The target is an AraC family transcriptional regulator from Pseudorhodobacter.

Target sequence: MFTVDVKKLRSRTLVGLAHSGDYTLLSDTYTRLFETLDARDLTDKTRQMVAIFYDNPAQVPMANLRSFAGVTAPKTVPADAPLLGITLPTGRHAVLRFTGDYAGLPAAYAYLYTEWLAKSGETLSSHPSYEVYLNSPRDTPAAELVTEICQPLI

Starting minibinder sequence: SEREELAEVLERIFELYREIKRSEDEGEDTEERKEELRRLIKRFFELFKSVSPQEPYPPAPGKYAIYFAIILKALGES

Predicted structure:
């Protein structure tokens, strides 16, 4: 069963790396991100992984898809190259909190965009959707993984 | 590898969907290709389920699922 909450979210700062191409390869970019953060002794200052997806693969060729492999961090964490800093939008969001194996995310997306949205009366903003990973497969059983699908609204 | 197959299946899904839409605009029978598309989407989910636990970080193919859901709904409503 899926539950979607409409919440007013505060600004959040990310540090991360841009990812170009196939979204399924984002894990490789996260590997490079954490290697960079570790080398700079910044990993302990980061909290949640946040991935941002900018492009529609039905309209943008695979090689040109844009995404961002990020982590939440205080504004005081430096984002010197190759790191980039991004500020997530404030305001109203549709938030679907999904518990389970990442293989279940497609069903959650289907509910959010083809069932919930139609009944909600809400309008999507032009800001990209993003996923917040509240825990990690490195130390959490797959059935206990928690992911929030966040869609900015008007 | 399963990661390579995942990428190939993904490209084929969007290619086949576009072929189906063109064929429908021309009045051609598309039922066999729609069945192939459903099989490819099922295969994508199988591959994703197999690949995602092997990744040290989320592989994040979830955004593609939005478009698969739209496609499947359109095929089921024809």

All structures and binding changes described here are computational predictions, not experimental observations.

The first round applies L10H/P58Q/P59T/Y64L to the starting design, the initial reference. Binder Leu10 touches target Met62, the two prolines meet target Tyr102, and binder Tyr64 hydrogen-bonds to target Asp22 and the Tyr23 backbone. Against the reference, the variant loses on predicted affinity. It cannot be placed reliably on the target, so its contacts offer no explanation.

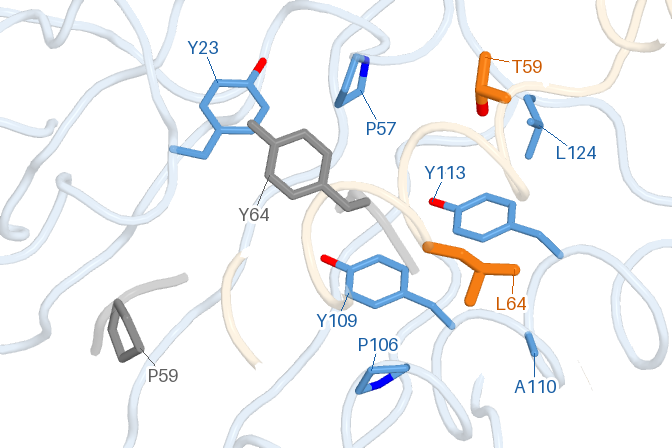
Y64L and P59T with target Tyr23, Pro57 and Tyr109, showing old side chains in gray, new ones in orange and target residues in blue. Throughout, dashed lines are the polar contacts of just the one model drawn; the text follows the consensus of the predictions, so the two can differ.

Round two tries L10I/E55D/P59S/I66K. On the target, the outgoing leucine touches Met62, the glutamate hydrogen-bonds to Ser27, the proline meets Tyr102, and the isoleucine lies against Tyr109 and Tyr113. Predicted binding improves greatly, and the variant becomes the reference. Binder Ile10 and Asp55 keep their partners, though without the hydrogen bond, and Ser59 makes only glancing contacts. Binder Lys66 still lies along both target tyrosines, which may suit its long hydrocarbon stem and charged tip, but no substitution can be credited alone.

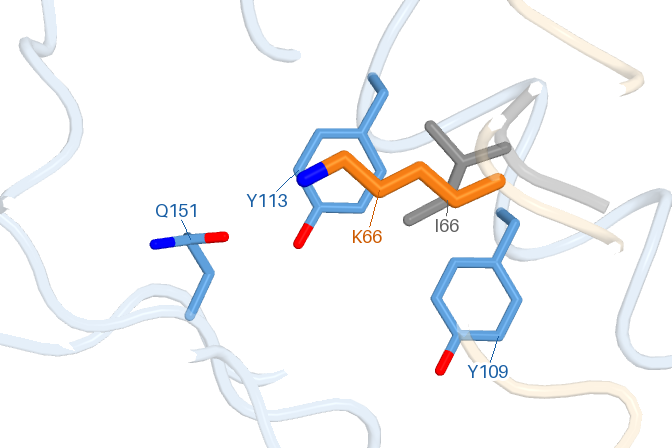
I66K with target Tyr109, Tyr113 and Gln151.

Round three introduces A60G/K63I. Binder Ala60, in the loop, only grazes the target, while Lys63, in helix 3, contacts target Tyr23 and Phe53 and hydrogen-bonds to the latter's backbone. The pair helps modelled binding and is carried forward. Binder Gly60 makes little contact, whereas Ile63 gives up the hydrogen bond, keeps both aromatic partners and adds target Tyr109. This cluster of rings plausibly prefers a nonpolar side chain, although the glycine may also contribute.

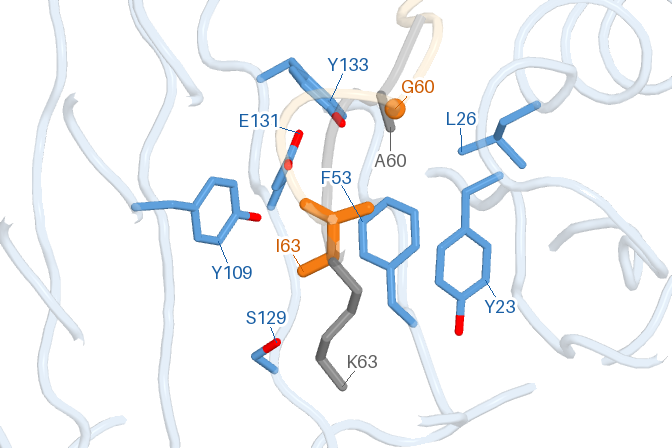
K63I and A60G with target Tyr23, Leu26, Phe53 and Tyr109.

Round four makes the single substitution P61G at the start of helix 3, where the proline rests on target Thr24. Computed affinity rises sharply, and this variant becomes the reference. The glycine merely brushes target Tyr23 and Thr24, but binder Leu6 regains contact with Thr24 and binder Ser59 forms a main-chain hydrogen bond with target Leu26. Removing the rigid ring probably lets the surrounding binder settle closer.

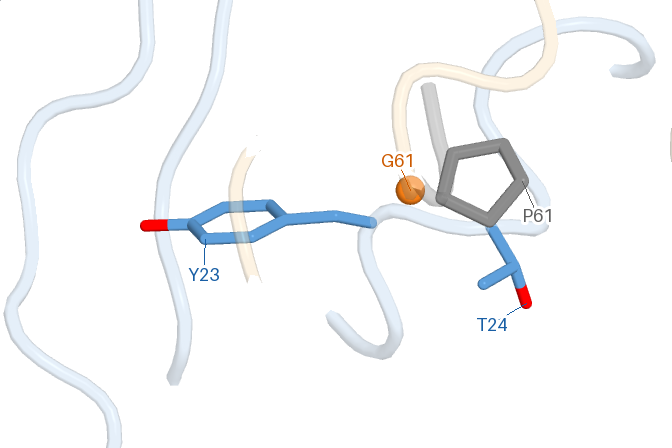
P61G with target Tyr23 and Thr24.

Round five tests R18H/S52Q. Binder Arg18, in helix 1, hydrogen-bonds to the backbone of target Ala58, and binder Ser52, in helix 2, touches target Ala103. The calculations indicate that the pair is about neutral toward complex formation, and it is not retained. Both new residues reproduce the old contacts, which likely explains the tie.

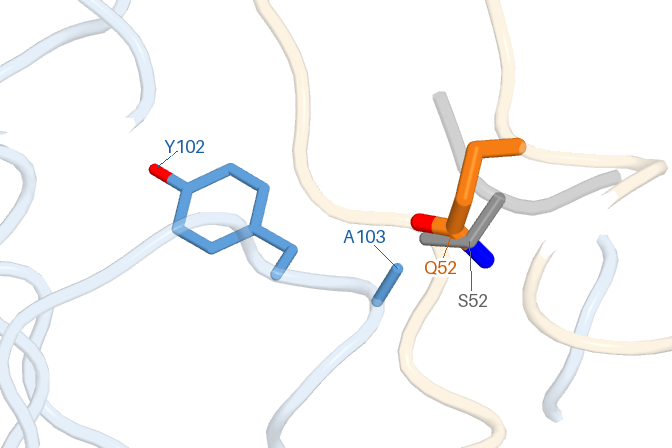
S52Q with target Tyr102 and Ala103.

In round six, F48H/D55E replaces a helix 2 phenylalanine lying on target Ala103 and Pro106 and a loop aspartate touching target Ser27. The variant loses to the reference on predicted affinity. Binder Glu55 gains a hydrogen bond to that serine, but His48 no longer reaches target Ala103. A smaller, more polar ring may cover this nonpolar patch less well, though the two effects cannot be separated.

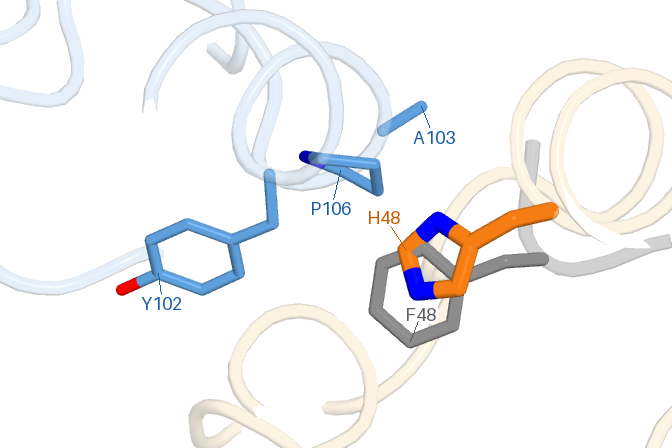
F48H with target Tyr102, Ala103 and Pro106.

Round seven, F44S, changes another helix 2 phenylalanine that contacts target Pro106. Relative to the reference, modelled binding deteriorates severely. The serine finds no lasting partner, the binder shifts, and its Ala69 parts from target Tyr113. The large hydrophobic ring appears to help hold the binder in position.

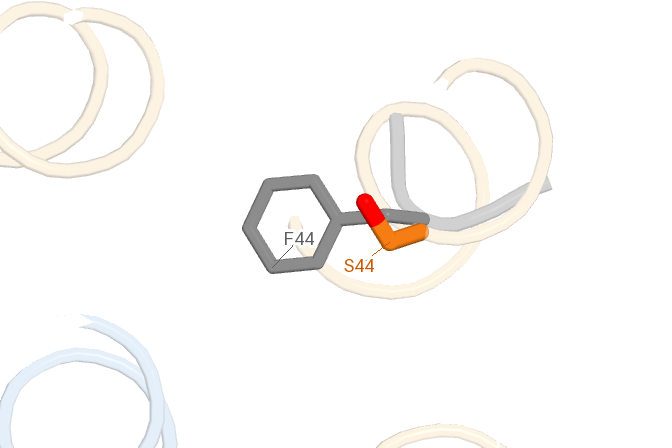
F44S, with the old binder laid onto the new pose and no target residue near enough to draw.

Round eight, E8R/E35A, alters glutamates in helices 1 and 2 that have no persistent contact with the target. The pair is predicted to be binding-neutral, and the reference stands. Neither replacement engages the target, so charge at these sites seems to matter little.

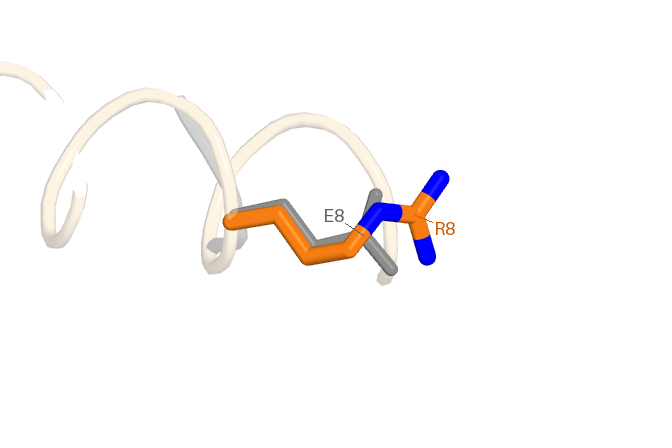
E8R, with no target residue near enough to draw.

Round nine brings E11K/G61Q. Binder Glu11 lies against target Met62, and binder Gly61 skims target Tyr23 and Thr24. With both substitutions introduced, expected affinity falls steeply. The glutamine occupies the surface of target Thr24, the lysine scarcely reaches target Met62, and binder Leu6 and Ile10 lose their contacts. As with proline, bulk at position 61 may hold helix 1 away, although the charge reversal could share the blame.

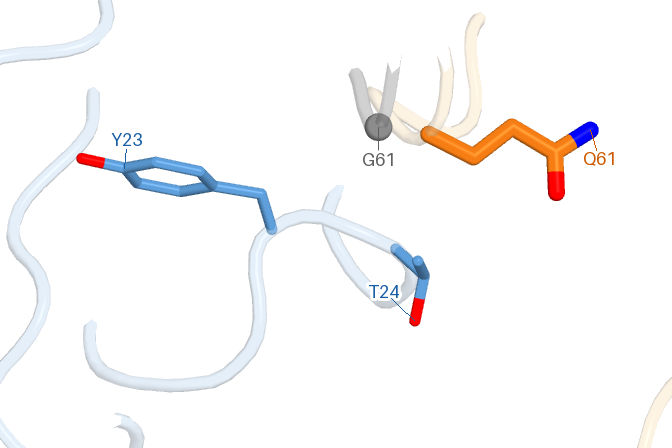
G61Q with target Tyr23 and Thr24.

Round ten places A69V/K73Q in helix 3, where the alanine touches target Tyr113 and the lysine has no regular partner. The calculations indicate little effect on complex formation, and neither substitution is kept. The valine adds target Ala110 and Thr114, and the glutamine hydrogen-bonds to the target's Tyr113 backbone. Why these extra contacts bring no gain is unclear.

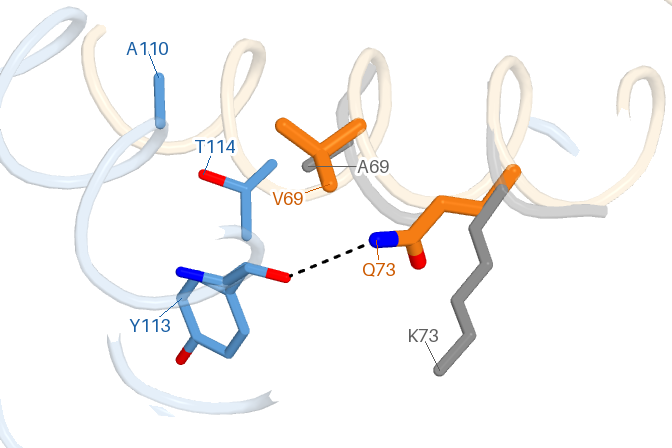
A69V and K73Q with target Ala110, Tyr113 and Thr114.

Round eleven takes S52Q alone, replacing the serine beside target Ala103. The variant ties on predicted affinity, leaving the reference in place. The glutamine keeps the same neighbor, suggesting that this position has room for a longer polar side chain but no particular use for it.

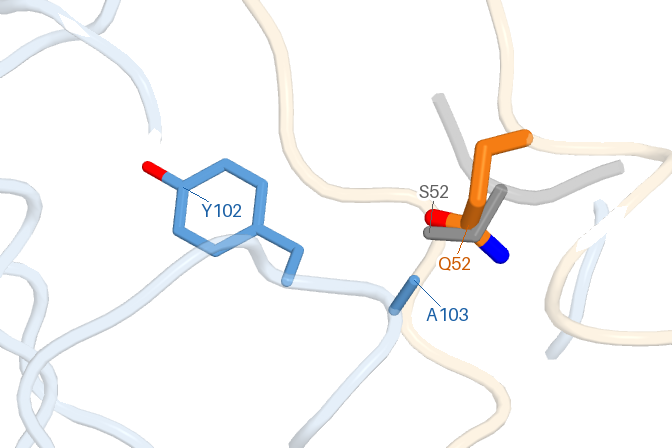
S52Q beside target Tyr102 and Ala103.

Round twelve combines Y57L/S59P/A65M/L75I. On the target, the outgoing tyrosine lies among Ser27, Tyr30, Thr31 and Phe34, the serine meets Thr24 and Leu26, and the alanine touches Pro106; the leucine has no stable contact. Modelled binding persists essentially unchanged, and the reference stays. Binder Leu57 reaches the same residues as the tyrosine, so a ring seems dispensable there. Binder Pro59 cannot donate the serine's backbone hydrogen bond but meets target Tyr102, while binder Met65 extends to target Tyr109 and Ala110, so gains and losses may cancel.

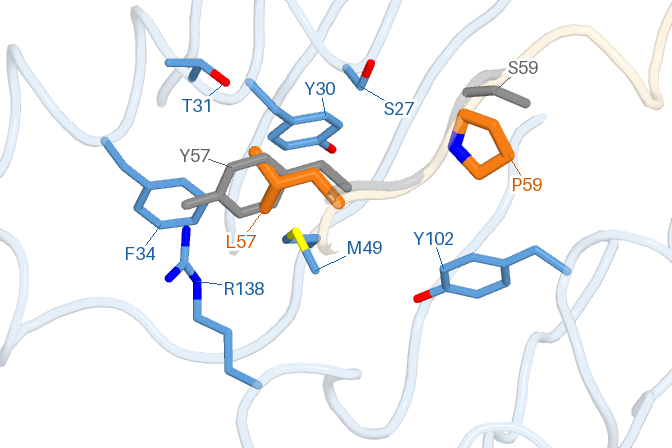
Y57L and S59P with target Ser27, Tyr30, Thr31, Phe34 and Tyr102.

Round thirteen, F14Y/Y57F, adds a hydroxyl to the helix 1 ring resting on target Pro57 and Ala58 and removes one from the loop ring beside target Tyr30 and Phe34. The exchange is computed to be binding-neutral and is not adopted. Both residues keep their partners, implying that nonpolar surface matters more than either hydroxyl.

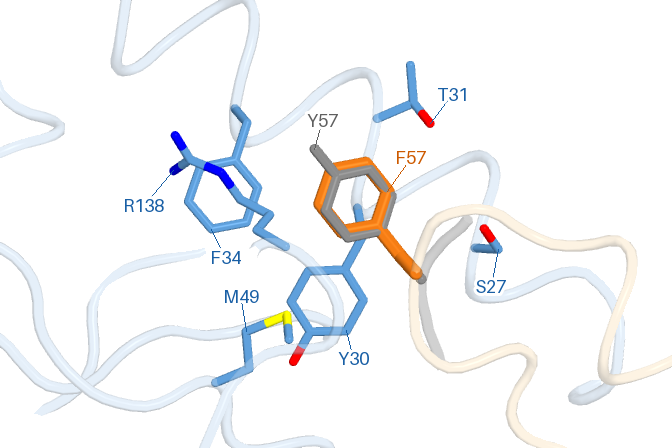
Y57F with target Ser27, Tyr30, Thr31 and Phe34.

Round fourteen, F14W, enlarges the binder ring that lies on target Pro57 and Ala58. Predicted affinity falls far below that of the reference. The binder adopts a different pose, with the tryptophan against target Phe98, Ala103, Gly104 and Ala107. The original site accepts phenylalanine or tyrosine but apparently cannot fit the wider indole.

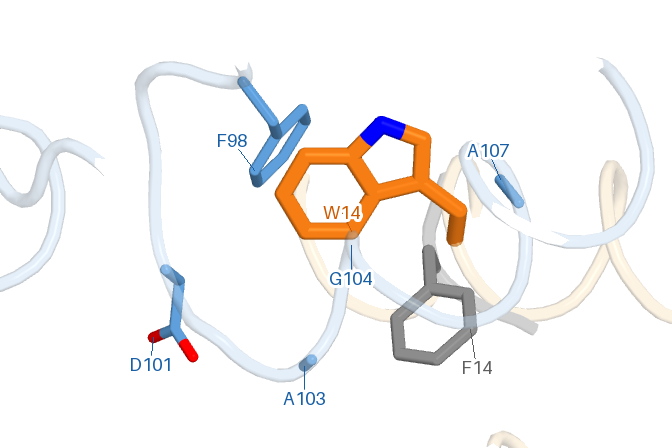
F14W with target Phe98, Ala103, Gly104 and Ala107, the old binder laid onto the new pose.

Round fifteen puts Y57K/G60N in the loop. Binder Tyr57 sits against target Tyr30 and Phe34, and binder Gly60 lightly contacts target Tyr23, Leu26 and Phe53. The calculations indicate that the pair strongly disfavors complex formation. The binder shifts, both new residues only graze other target sites, and helix 1 loses target Thr24 and Met62. A charge on an aromatic patch, crowding at position 60, or both could be responsible.

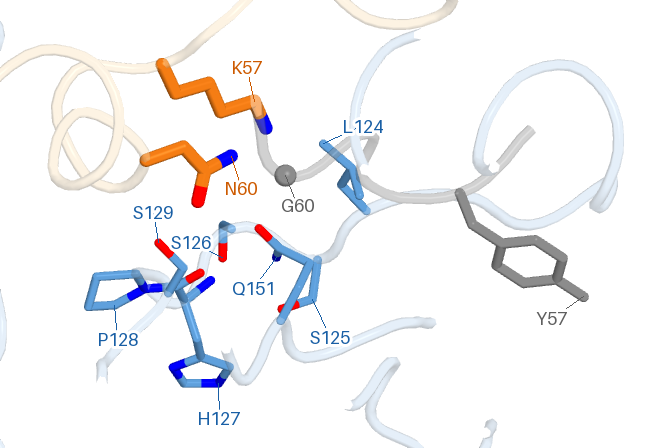
Y57K and G60N with target Leu124, Ser126, Ser129 and Gln151, the old binder laid onto the new pose.

Round sixteen tries R3E/P53W/Y57W/P58Q. Binder Arg3 brushes target Thr24 and Leu25, binder Pro53 touches target Ala103, and binder Tyr57 adjoins target Tyr30 and Phe34. Binder Pro58 nestles among target Met49, Tyr102 and Tyr133. Against the reference, the variant loses heavily on predicted affinity. Binder Trp53 adds target Tyr102, but the glutamate is disengaged, binder Trp57 misses target Thr31 and Phe34, and the glutamine leaves the proline's pocket. The loop's backbone hydrogen bonds to target Ser27 also vanish, making a poorly seated loop a likely cause.

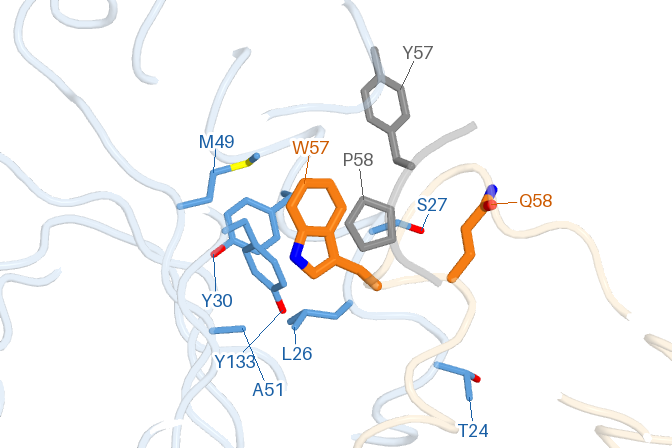
Y57W and P58Q with target Ser27, Tyr30, Met49 and Tyr133, the old binder laid onto the new pose.

The best design overall is the round four variant, which carries L10I/E55D/P59S/A60G/P61G/K63I/I66K and is predicted to bind far better than the start.

Final sequence: SEREELAEVIERIFELYREIKRSEDEGEDTEERKEELRRLIKRFFELFKSVSPQDPYPSGGGIYAKYFAIILKALGES

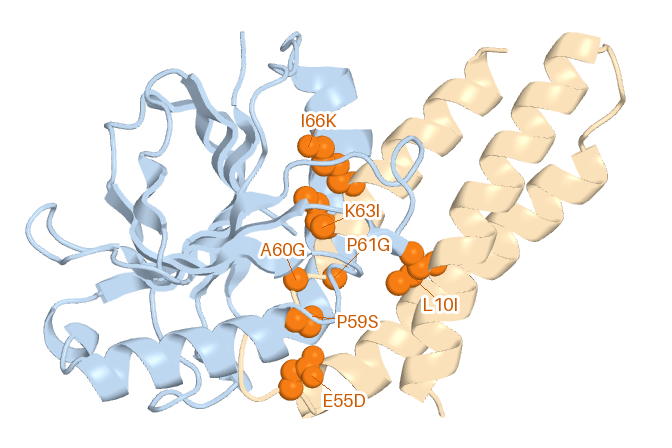
The whole final complex, with the target pale blue, the binder pale orange and side chains that differ from the start as orange spheres.

For this target, the predictions favor a closely seated binder loop whose backbone hydrogen-bonds to target Leu26 and Ser27. Binder position 57 takes tyrosine, phenylalanine or leucine, Pro58 fills the neighboring pocket, and positions 60 and 61 stay small, with Gly61 the clearest single gain. In helix 3, nonpolar Ile63 meets the target's aromatic cluster and binder Tyr64 hydrogen-bonds to target Asp22 and Tyr23. Binder Lys66 lies along target Tyr109 and Tyr113, and in the final model also hydrogen-bonds to target Ser129 and Gln151. The binder's Phe14 covers target Pro57 and Ala58, and its Phe44, Phe45 and Phe48 gather around target Pro106.

The predictions argue directly against tryptophan at binder position 14 and serine at 44. On the weaker evidence of combined substitutions, they also disfavor histidine at 48, lysine or tryptophan at 57, glutamine at 58, and larger side chains at 60 and 61.